The target is chemotaxis protein CheX from a Chloroflexota bacterium.

Target sequence: MKAEFVNAFLTPALDVWKKELGQDLTYNGAHSMSGTFTTEDLTAIIGVTGGLKGNVFYELSNATALAVAGVMCGTTFEELDEVGMSAIGELANIITGNATIELAAAQYVCDISPPVLLSRGAHISVTNPQIRASFESAIGAMSIRIGLTEAAARQAA

Starting minibinder sequence: MDLLEKLKSLDAAEFEIEIDGKTYQAFFFTDPEAVKKLGVPETKKLSISGDNLSEVTVAKSKEGPALLLLKN

Co-folded model of the target and the binder:
Amino acid sequence: MKAEFVNAFLTPALDVWKKELGQDLTYNGAHSMSGTFTTEDLTAIIGVTGGLKGNVFYELSNATALAVAGVMCGTTFEELDEVGMSAIGELANIITGNATIELAAAQYVCDISPPVLLSRGAHISVTNPQIRASFESAIGAMSIRIGLTEAAARQAA
Amino acid sequence: MDLLEKLKSLDAAEFEIEIDGKTYQAFFFTDPEAVKKLGVPETKKLSISGDNLSEVTVAKSKEGPALLLLKN
Repeated sequence: MKAEFVNAFLTPALDVWKKELGQDLTYNGAHSMSGTFTTEDLTAIIGVTGGLKGNVFYELSNATALAVAGVMCGTTFEELDEVGMSAIGELANIITGNATIELAAAQYVCDISPPVLLSRGAHISVTNPQIRASFESAIGAMSIRIGLTEAAARQAA
Repeated sequence: MDLLEKLKSLDAAEFEIEIDGKTYQAFFFTDPEAVKKLGVPETKKLSISGDNLSEVTVAKSKEGPALLLLKN
């Protein structure tokens, strides 16, 4: 996977986190990862098609997810309900949407799915190589798993 | 054409997921019209709880269906 696919997410993650949450997000680096992993707390999942294909996974601890949803919704969450989960999904959607603008500037025109929230343990197996970018802030840590590959080089129709 | 062949003909990001010992193929759609062609029931939830998954489960957003889980 080209480094530019991961790099497209870095500035959007920092900017969106600051804009939506009023918090600075610090990038802690990225690592190549196995295509098989286990989810634990909260994962927001977005599909990508078009010039690139694959999935993007936003990983938050339960504590971080509660804090993030609380800031976005202007309330305190003791557990994530449908409203709190929708807020996390919207955050992921905004970050990914802005990342696709960066990817389009790099000649990869992509579409994204709506976000899907997974709030339980699961074993996920993807075929694409993955890179996990790690971030932290005063209200908690977040990571982005990016498994995007170039689609077959051809024009549809 | 069976459901799996229809799913493979659609542009979707996909992966395998195992929840509570049950394996599914997950399909993520970026075209809200694509899932209408499948004729499967839809739900309004955008989250996966796992407790009551069927052989075919559709998570829906305000813009259309986002995810289909097909039990292996």

All structures and binding effects described here are computed predictions, not measurements.

Problem. Binder Ala13 rests against target Gly54, Ile17 against target Ala122 and Ile124, and Leu46 shares a backbone hydrogen bond with target Leu117. Do Ala13Ile, Ile17Asn and Leu46Met bring stronger predicted binding than the starting design, our baseline?

Solution. No, predicted binding weakens greatly, so the baseline stays. The mutant has no reliable pose. Polar asparagine may suit the hydrophobic patch poorly, but no change is tested alone.

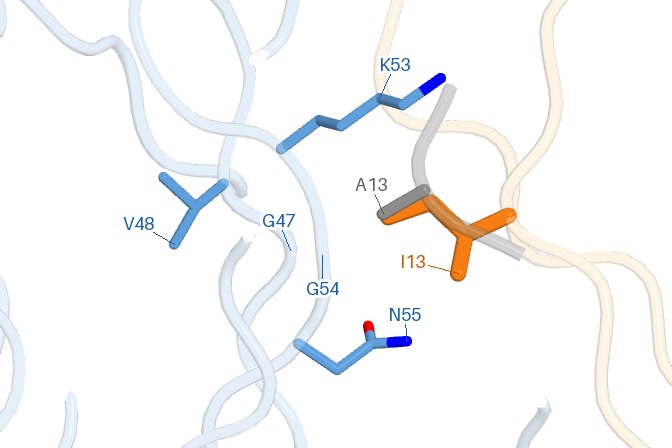
Ala13Ile near target Lys53, Gly54 and Asn55, with the old side chain gray, the new one orange and target residues blue. Throughout, dashed lines are the polar contacts of just the one model drawn; the description keeps to bonds found in a majority of the models.

Problem. Binder Ala12 grazes target Thr49 and Lys53, Ser47 lies against target Leu117, and Ser49 brushes target Arg120. Do Ala12Gly, Ser47Ala and Ser49Asp favour or disfavour binding?

Solution. They disfavour predicted binding and are dropped. Ala47 keeps its contact and the Asp49 backbone bonds to target Arg120, but Gly12 disengages and binder Asp11 stops packing against target Thr49. Flexible glycine may loosen that loop.

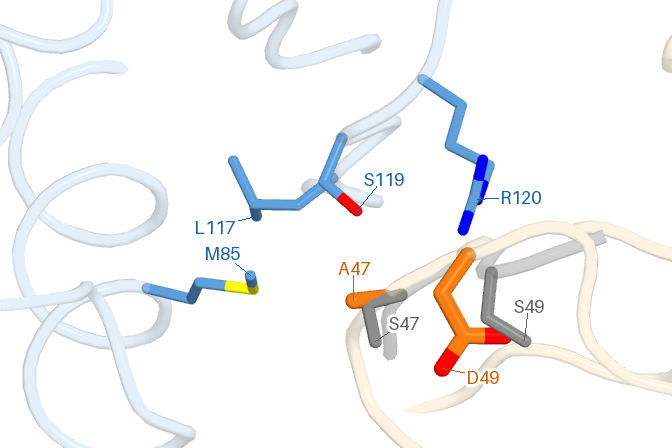
Ser47Ala and Ser49Asp near target Leu117 and Arg120.

Problem. Binder Asp11 touches target Thr49 and forms a salt bridge with target Lys53, while Glu16 and Glu18 pair backbones with target Ser125 and His123. Is the Asp11Tyr, Glu16Asp, Glu18Lys mutant predicted to bind more strongly?

Solution. No, it is predicted to bind far more weakly and cannot be placed with confidence. Losing the salt bridge may contribute, as may aspartate's poor fit to strands.

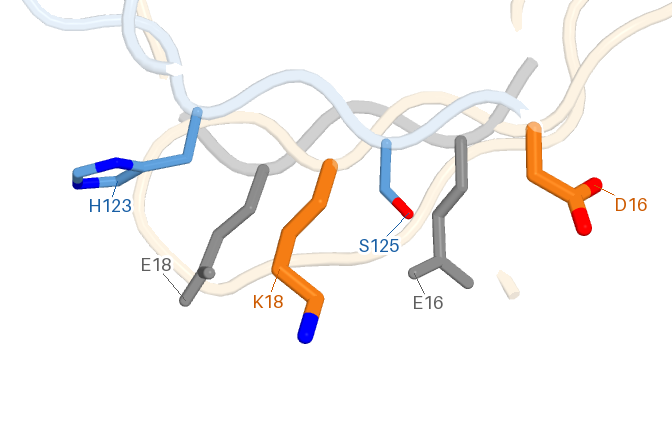
Glu18Lys and Glu16Asp beside target His123 and Ser125.

Problem. Binder Asp11 pairs with target Lys53, Glu18 lies along target His123, and Ala66 touches target Pro114. Briefly, what is the expected effect of Asp11Glu, Glu18Asp and Ala66Val?

Solution. Essentially none is expected, and the baseline stands. Glu11 trades the salt bridge for a hydrogen bond to the target's Gly50 backbone, and Asp18 keeps only the backbone pairing. Val66 meets target Val116 as binder Leu67 leaves it. These exchanges may cancel.

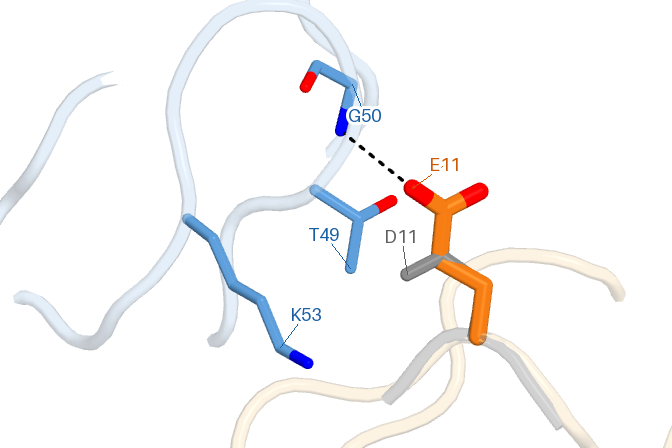
Asp11Glu near target Thr49, Gly50 and Lys53.

Problem. Binder Phe15 nestles among target Ile45, Asn55, Phe57, Ile124 and Val126, while Asp11 meets target Lys53 and Ala66 target Pro114. Is the Asp11Trp, Phe15Glu, Ala66Gly mutant predicted to be the better binder?

Solution. No, it is predicted to be much worse, with no dependable pose. Putting a charge into a largely hydrophobic patch is a likely cause, though the other changes may share the blame.

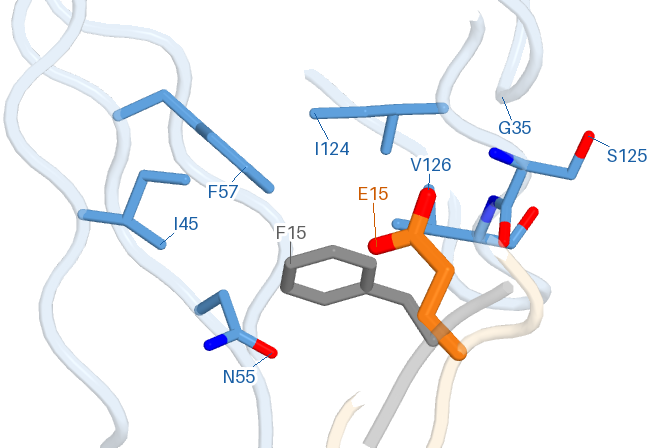
Phe15Glu, laid onto the earlier design's pose, among target Ile45, Phe57, Ile124 and Val126.

Problem. Binder Asp20 forms a salt bridge with target Arg120, which binder Gly50 skims, and Leu46 bonds to the target's Leu117 backbone. Do Asp20Asn, Leu46Ser and Gly50Leu strengthen binding?

Solution. No, predicted binding roughly matches the baseline, which is kept. Asn20 and Ser46 lose steady contact, while Leu50 leans on target Arg120, perhaps compensating.

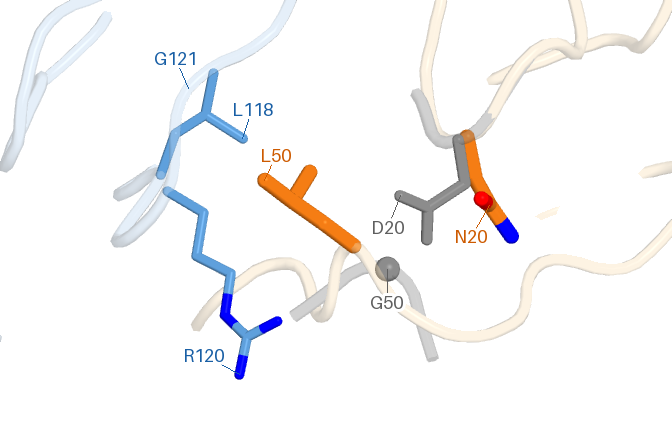
Gly50Leu and Asp20Asn near target Leu118 and Arg120.

Problem. Binder Thr30 hydrogen-bonds to target Thr49 and fits against target Asp111, Ile112 and Ser113. Binder Ser47 touches target Leu117, and Ser61 target Pro114. Do Thr30Met, Ser47Phe and Ser61Met favour or disfavour binding?

Solution. They strongly disfavour predicted binding, leaving the pose uncertain. Each replaces a small polar side chain with a bulky hydrophobic one, so crowding is plausible.

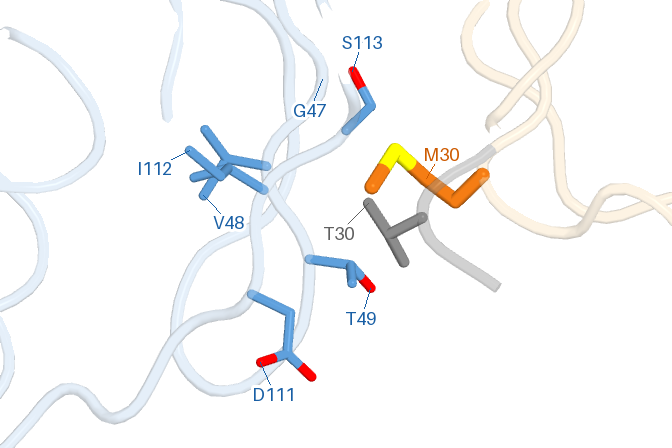
Thr30Met among target Thr49, Asp111, Ile112 and Ser113.

Problem. Binder Glu16 pairs with target Ser125, Phe28 covers target Ile45, Gly47, Ser113 and Val116, and binder Ala59 makes no lasting contact. Is the Glu16Ser, Phe28Gln, Ala59Ile mutant predicted to bind more strongly?

Solution. Yes, stronger binding is predicted, and it becomes the baseline. Ser16 keeps the pairing. Gln28 hydrogen-bonds to the target's Ile45 and Gly47 backbone and to its Asn55 and Ser113, while Ile59 packs against target Val116. Glutamine probably satisfies polar groups that phenylalanine cannot, with isoleucine taking over a hydrophobic contact, though their contributions are not separated.

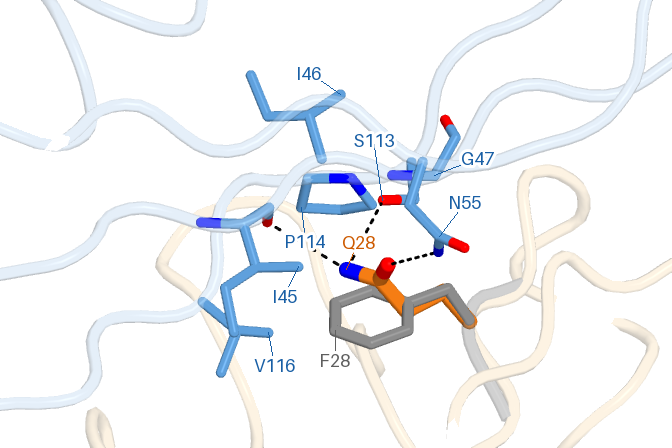
Phe28Gln among target Ile45, Gly47, Asn55 and Ser113.

Problem. Binder Glu14 grazes target Asn55 and Val126, Phe29 grazes target Ser113 and Pro114, and Thr30 sits against target Thr49 and Asp111. What is the expected effect of Glu14Tyr, Phe29Met and Thr30Asp?

Solution. Binding is expected to diminish sharply. Tyr14 and Met29 remain peripheral. Asp30 retains the hydrogen bond to target Thr49 but packs less and brings its negative charge close to target Asp111, suggesting repulsion.

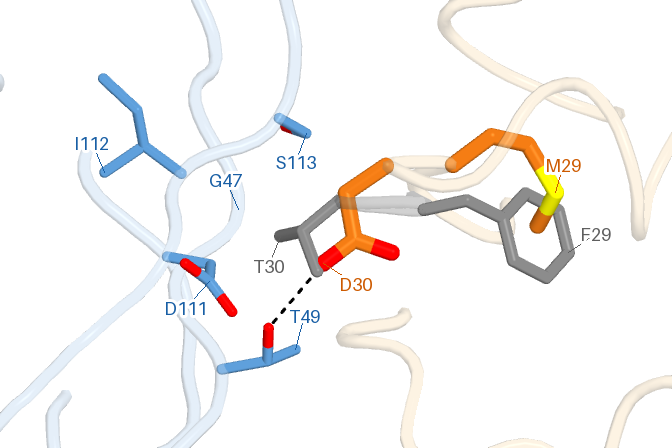
Thr30Asp and Phe29Met near target Thr49, Asp111 and Ser113.

Problem. The backbone of binder Ala12 now bonds to target Lys53, Glu14 skims target Asn55, and binder Lys62 has no steady partner. Is the Ala12Phe, Glu14Tyr, Lys62Val mutant predicted to be the better binder?

Solution. No, it is predicted to be comparable and is not adopted. Phe12 keeps the backbone bond, and no new side chain gains firm contact. Tyr14 seems tolerated, adding to the suspicion of Asp30 in the previous mutant.

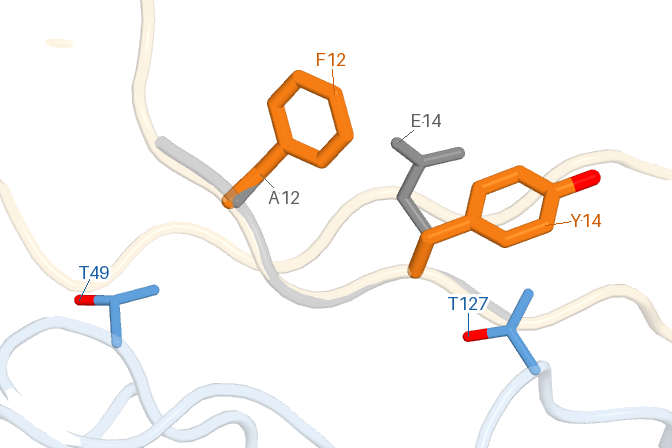
Ala12Phe and Glu14Tyr near target Thr49 and Thr127.

Problem. Binder Lys8 brushes target Arg154, Glu14 brushes target Asn55 and Val126, and Glu18 pairs with target His123. Do Lys8Phe, Glu14Ile and Glu18Asp bring about stronger binding?

Solution. No, predicted binding weakens. Phe8 finds no stable partner, Ile14 stays marginal and Asp18 keeps its contacts. These small differences do not explain the loss.

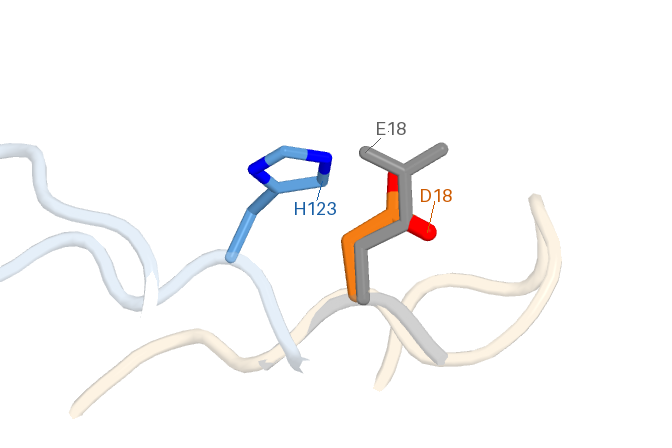
Glu18Asp beside target His123.

Problem. Binder Ile48 packs against target Val116 and Leu118 and pairs backbones with target Leu117, while binder Gly64 and Pro65 lack steady contacts. Do Ile48Trp, Gly64Met and Pro65Phe favour or disfavour binding?

Solution. They disfavour predicted binding. Met64 reaches target Pro114 and Phe65 grazes it, but Trp48 loses both packing and backbone pairing. Tryptophan is probably too large for this spot.

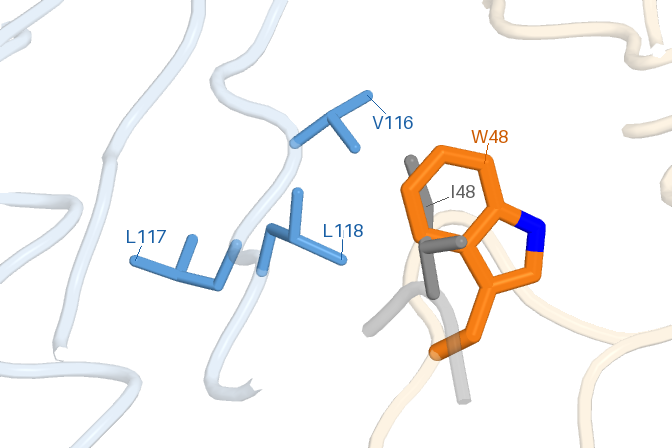
Ile48Trp beside target Val116, Leu117 and Leu118.

Problem. Binder Glu14 lightly touches target Asn55 and Val126, Ser16 pairs with target Ser125, and Ala66 rests on target Pro114. Is the Glu14Leu, Ser16Glu, Ala66Leu mutant predicted to bind more strongly?

Solution. No, it is predicted to bind more weakly. The changed residues keep their contacts, but binder Leu46 leaves target Glu82 and Ile59 leaves target Val116, so the cost may be indirect.

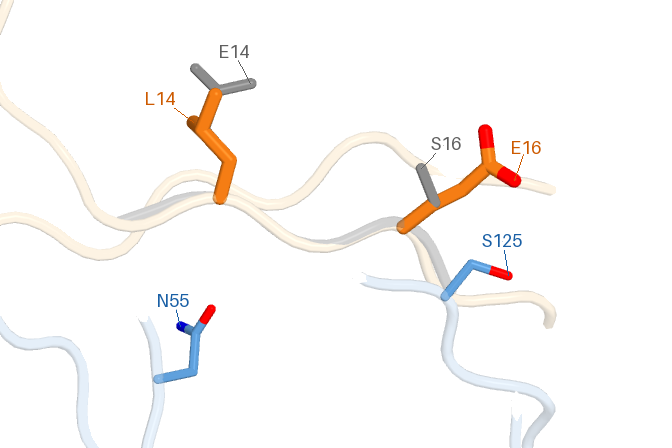
Ser16Glu and Glu14Leu near target Asn55 and Ser125.

Problem. Binder Leu10 grazes target Lys53, binder Asp11 forms a salt bridge with it, and Ser16 pairs with target Ser125. In short, what should we expect from Leu10Trp, Asp11Ser and Ser16Ala?

Solution. Binding is expected to diminish. Ala16 preserves the pairing, but Trp10 makes no steady contact and Ser11 only skims target Thr49. The bridge from binder Asp20 to target Arg120 also disappears, and losing both charge pairs may be costly.

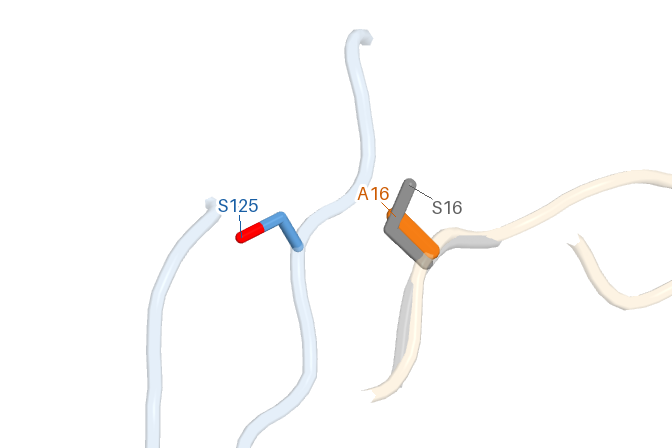
Ser16Ala beside target Ser125.

Problem. Binder Phe15 now lies against target Ile45 and Ile124, while binder Phe29 brushes target Pro114 and binder Ser61 rests on it. Is the Phe15Tyr, Phe29Leu, Ser61Ala mutant predicted to be the better binder?

Solution. No, it is predicted to be worse. Leu29 and Ala61 keep their contacts and Tyr15 adds target Asn55 and Val126, yet binder Gln28 loses its hydrogen bonds to target Gly47 and Asn55. The added hydroxyl may disturb that network.

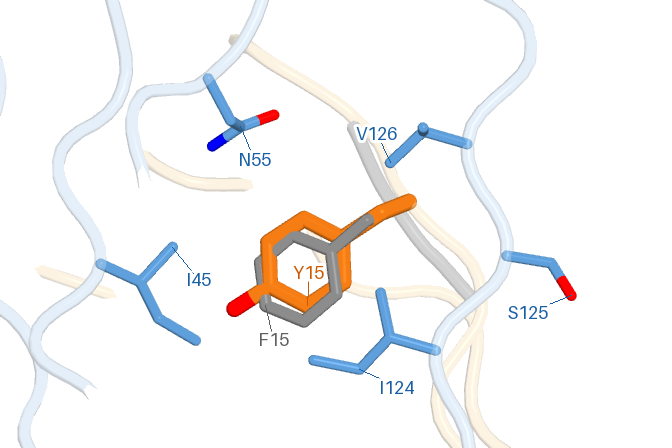
Phe15Tyr among target Ile45, Asn55, Ile124 and Val126.

Problem. Binder Glu18 pairs with target His123, Ser47 touches target Met85 and Leu117, and Leu67 meets target Val116. Do Glu18Gln, Ser47Gly and Leu67Phe give stronger binding than the baseline?

Solution. No, modelled binding weakens. Gln18 and Phe67 retain their partners, but Gly47 makes only glancing contact and binder Ile59 slips off target Val116. Glycine may cost the loop both packing and rigidity.

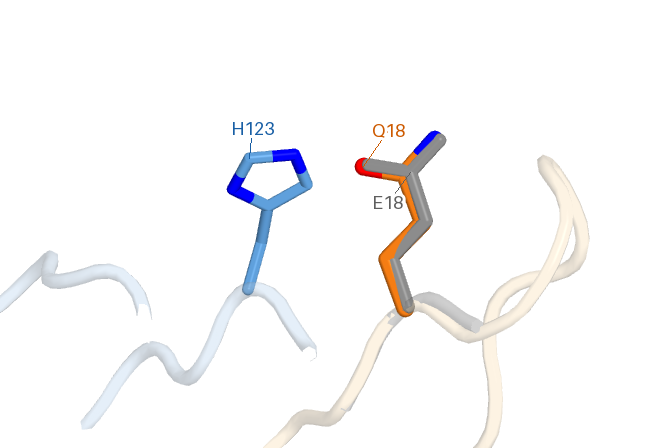
Glu18Gln beside target His123.

Problem. Binder Ala34 and Lys37 sit on a helix without steady target contact, and loop residue Glu63 just reaches target Pro114. Do Ala34Asp, Lys37Glu and Glu63Arg favour or disfavour binding?

Solution. They favour predicted binding, and the mutant becomes the baseline. None of the new residues steadily touches the target, so contacts do not explain the gain. Longer-range electrostatics is one possibility.

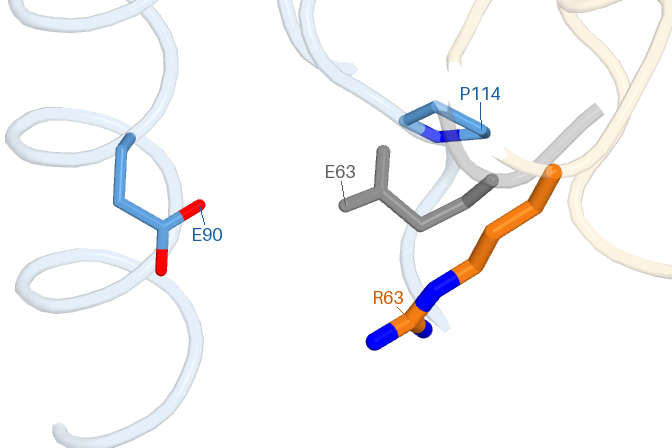
Glu63Arg with target Glu90 and Pro114.

This mutant is the best design overall, predicted to bind far better than the start. It carries Glu16Ser, Phe28Gln, Ala34Asp, Lys37Glu, Ala59Ile and Glu63Arg.

Final sequence: MDLLEKLKSLDAAEFSIEIDGKTYQAFQFTDPEDVKELGVPETKKLSISGDNLSEVTVIKSKRGPALLLLKN

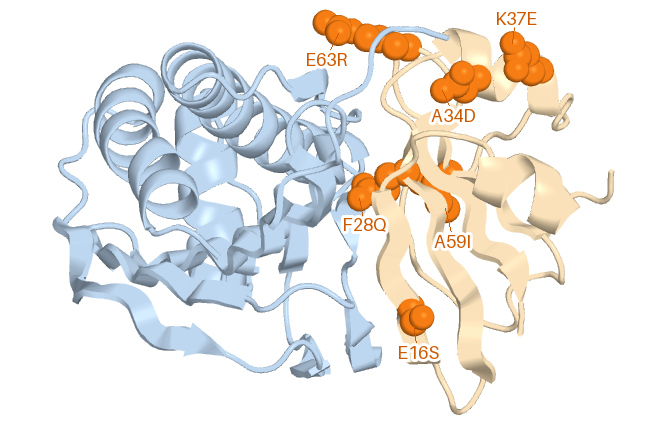
The final complex, with the target pale blue, the binder pale orange and side chains that differ from the start as orange spheres.

The predictions favour a binder strand whose positions 16 and 18 pair backbones with target Ser125 and His123, with hydrophobic Phe15 and Ile17 covering the patch around target Ile124. They favour glutamine at 28, bonding to the target's backbone and nearby polar groups, together with isoleucine at 59 against target Val116. Position 30 appears to suit small, neutral threonine, and position 48 an isoleucine against target Val116 and Leu118. Binder Asp11 and Asp20 complement target Lys53 and Arg120, although each bridge seems replaceable when other contacts form.

Since changes always come in groups, the warnings are inferences. The predictions argue against charge or added polarity at binder positions 15 and 17, a negative charge beside target Asp111, bulky side chains at binder positions 30, 47 and 48, and glycine at 12 or 47.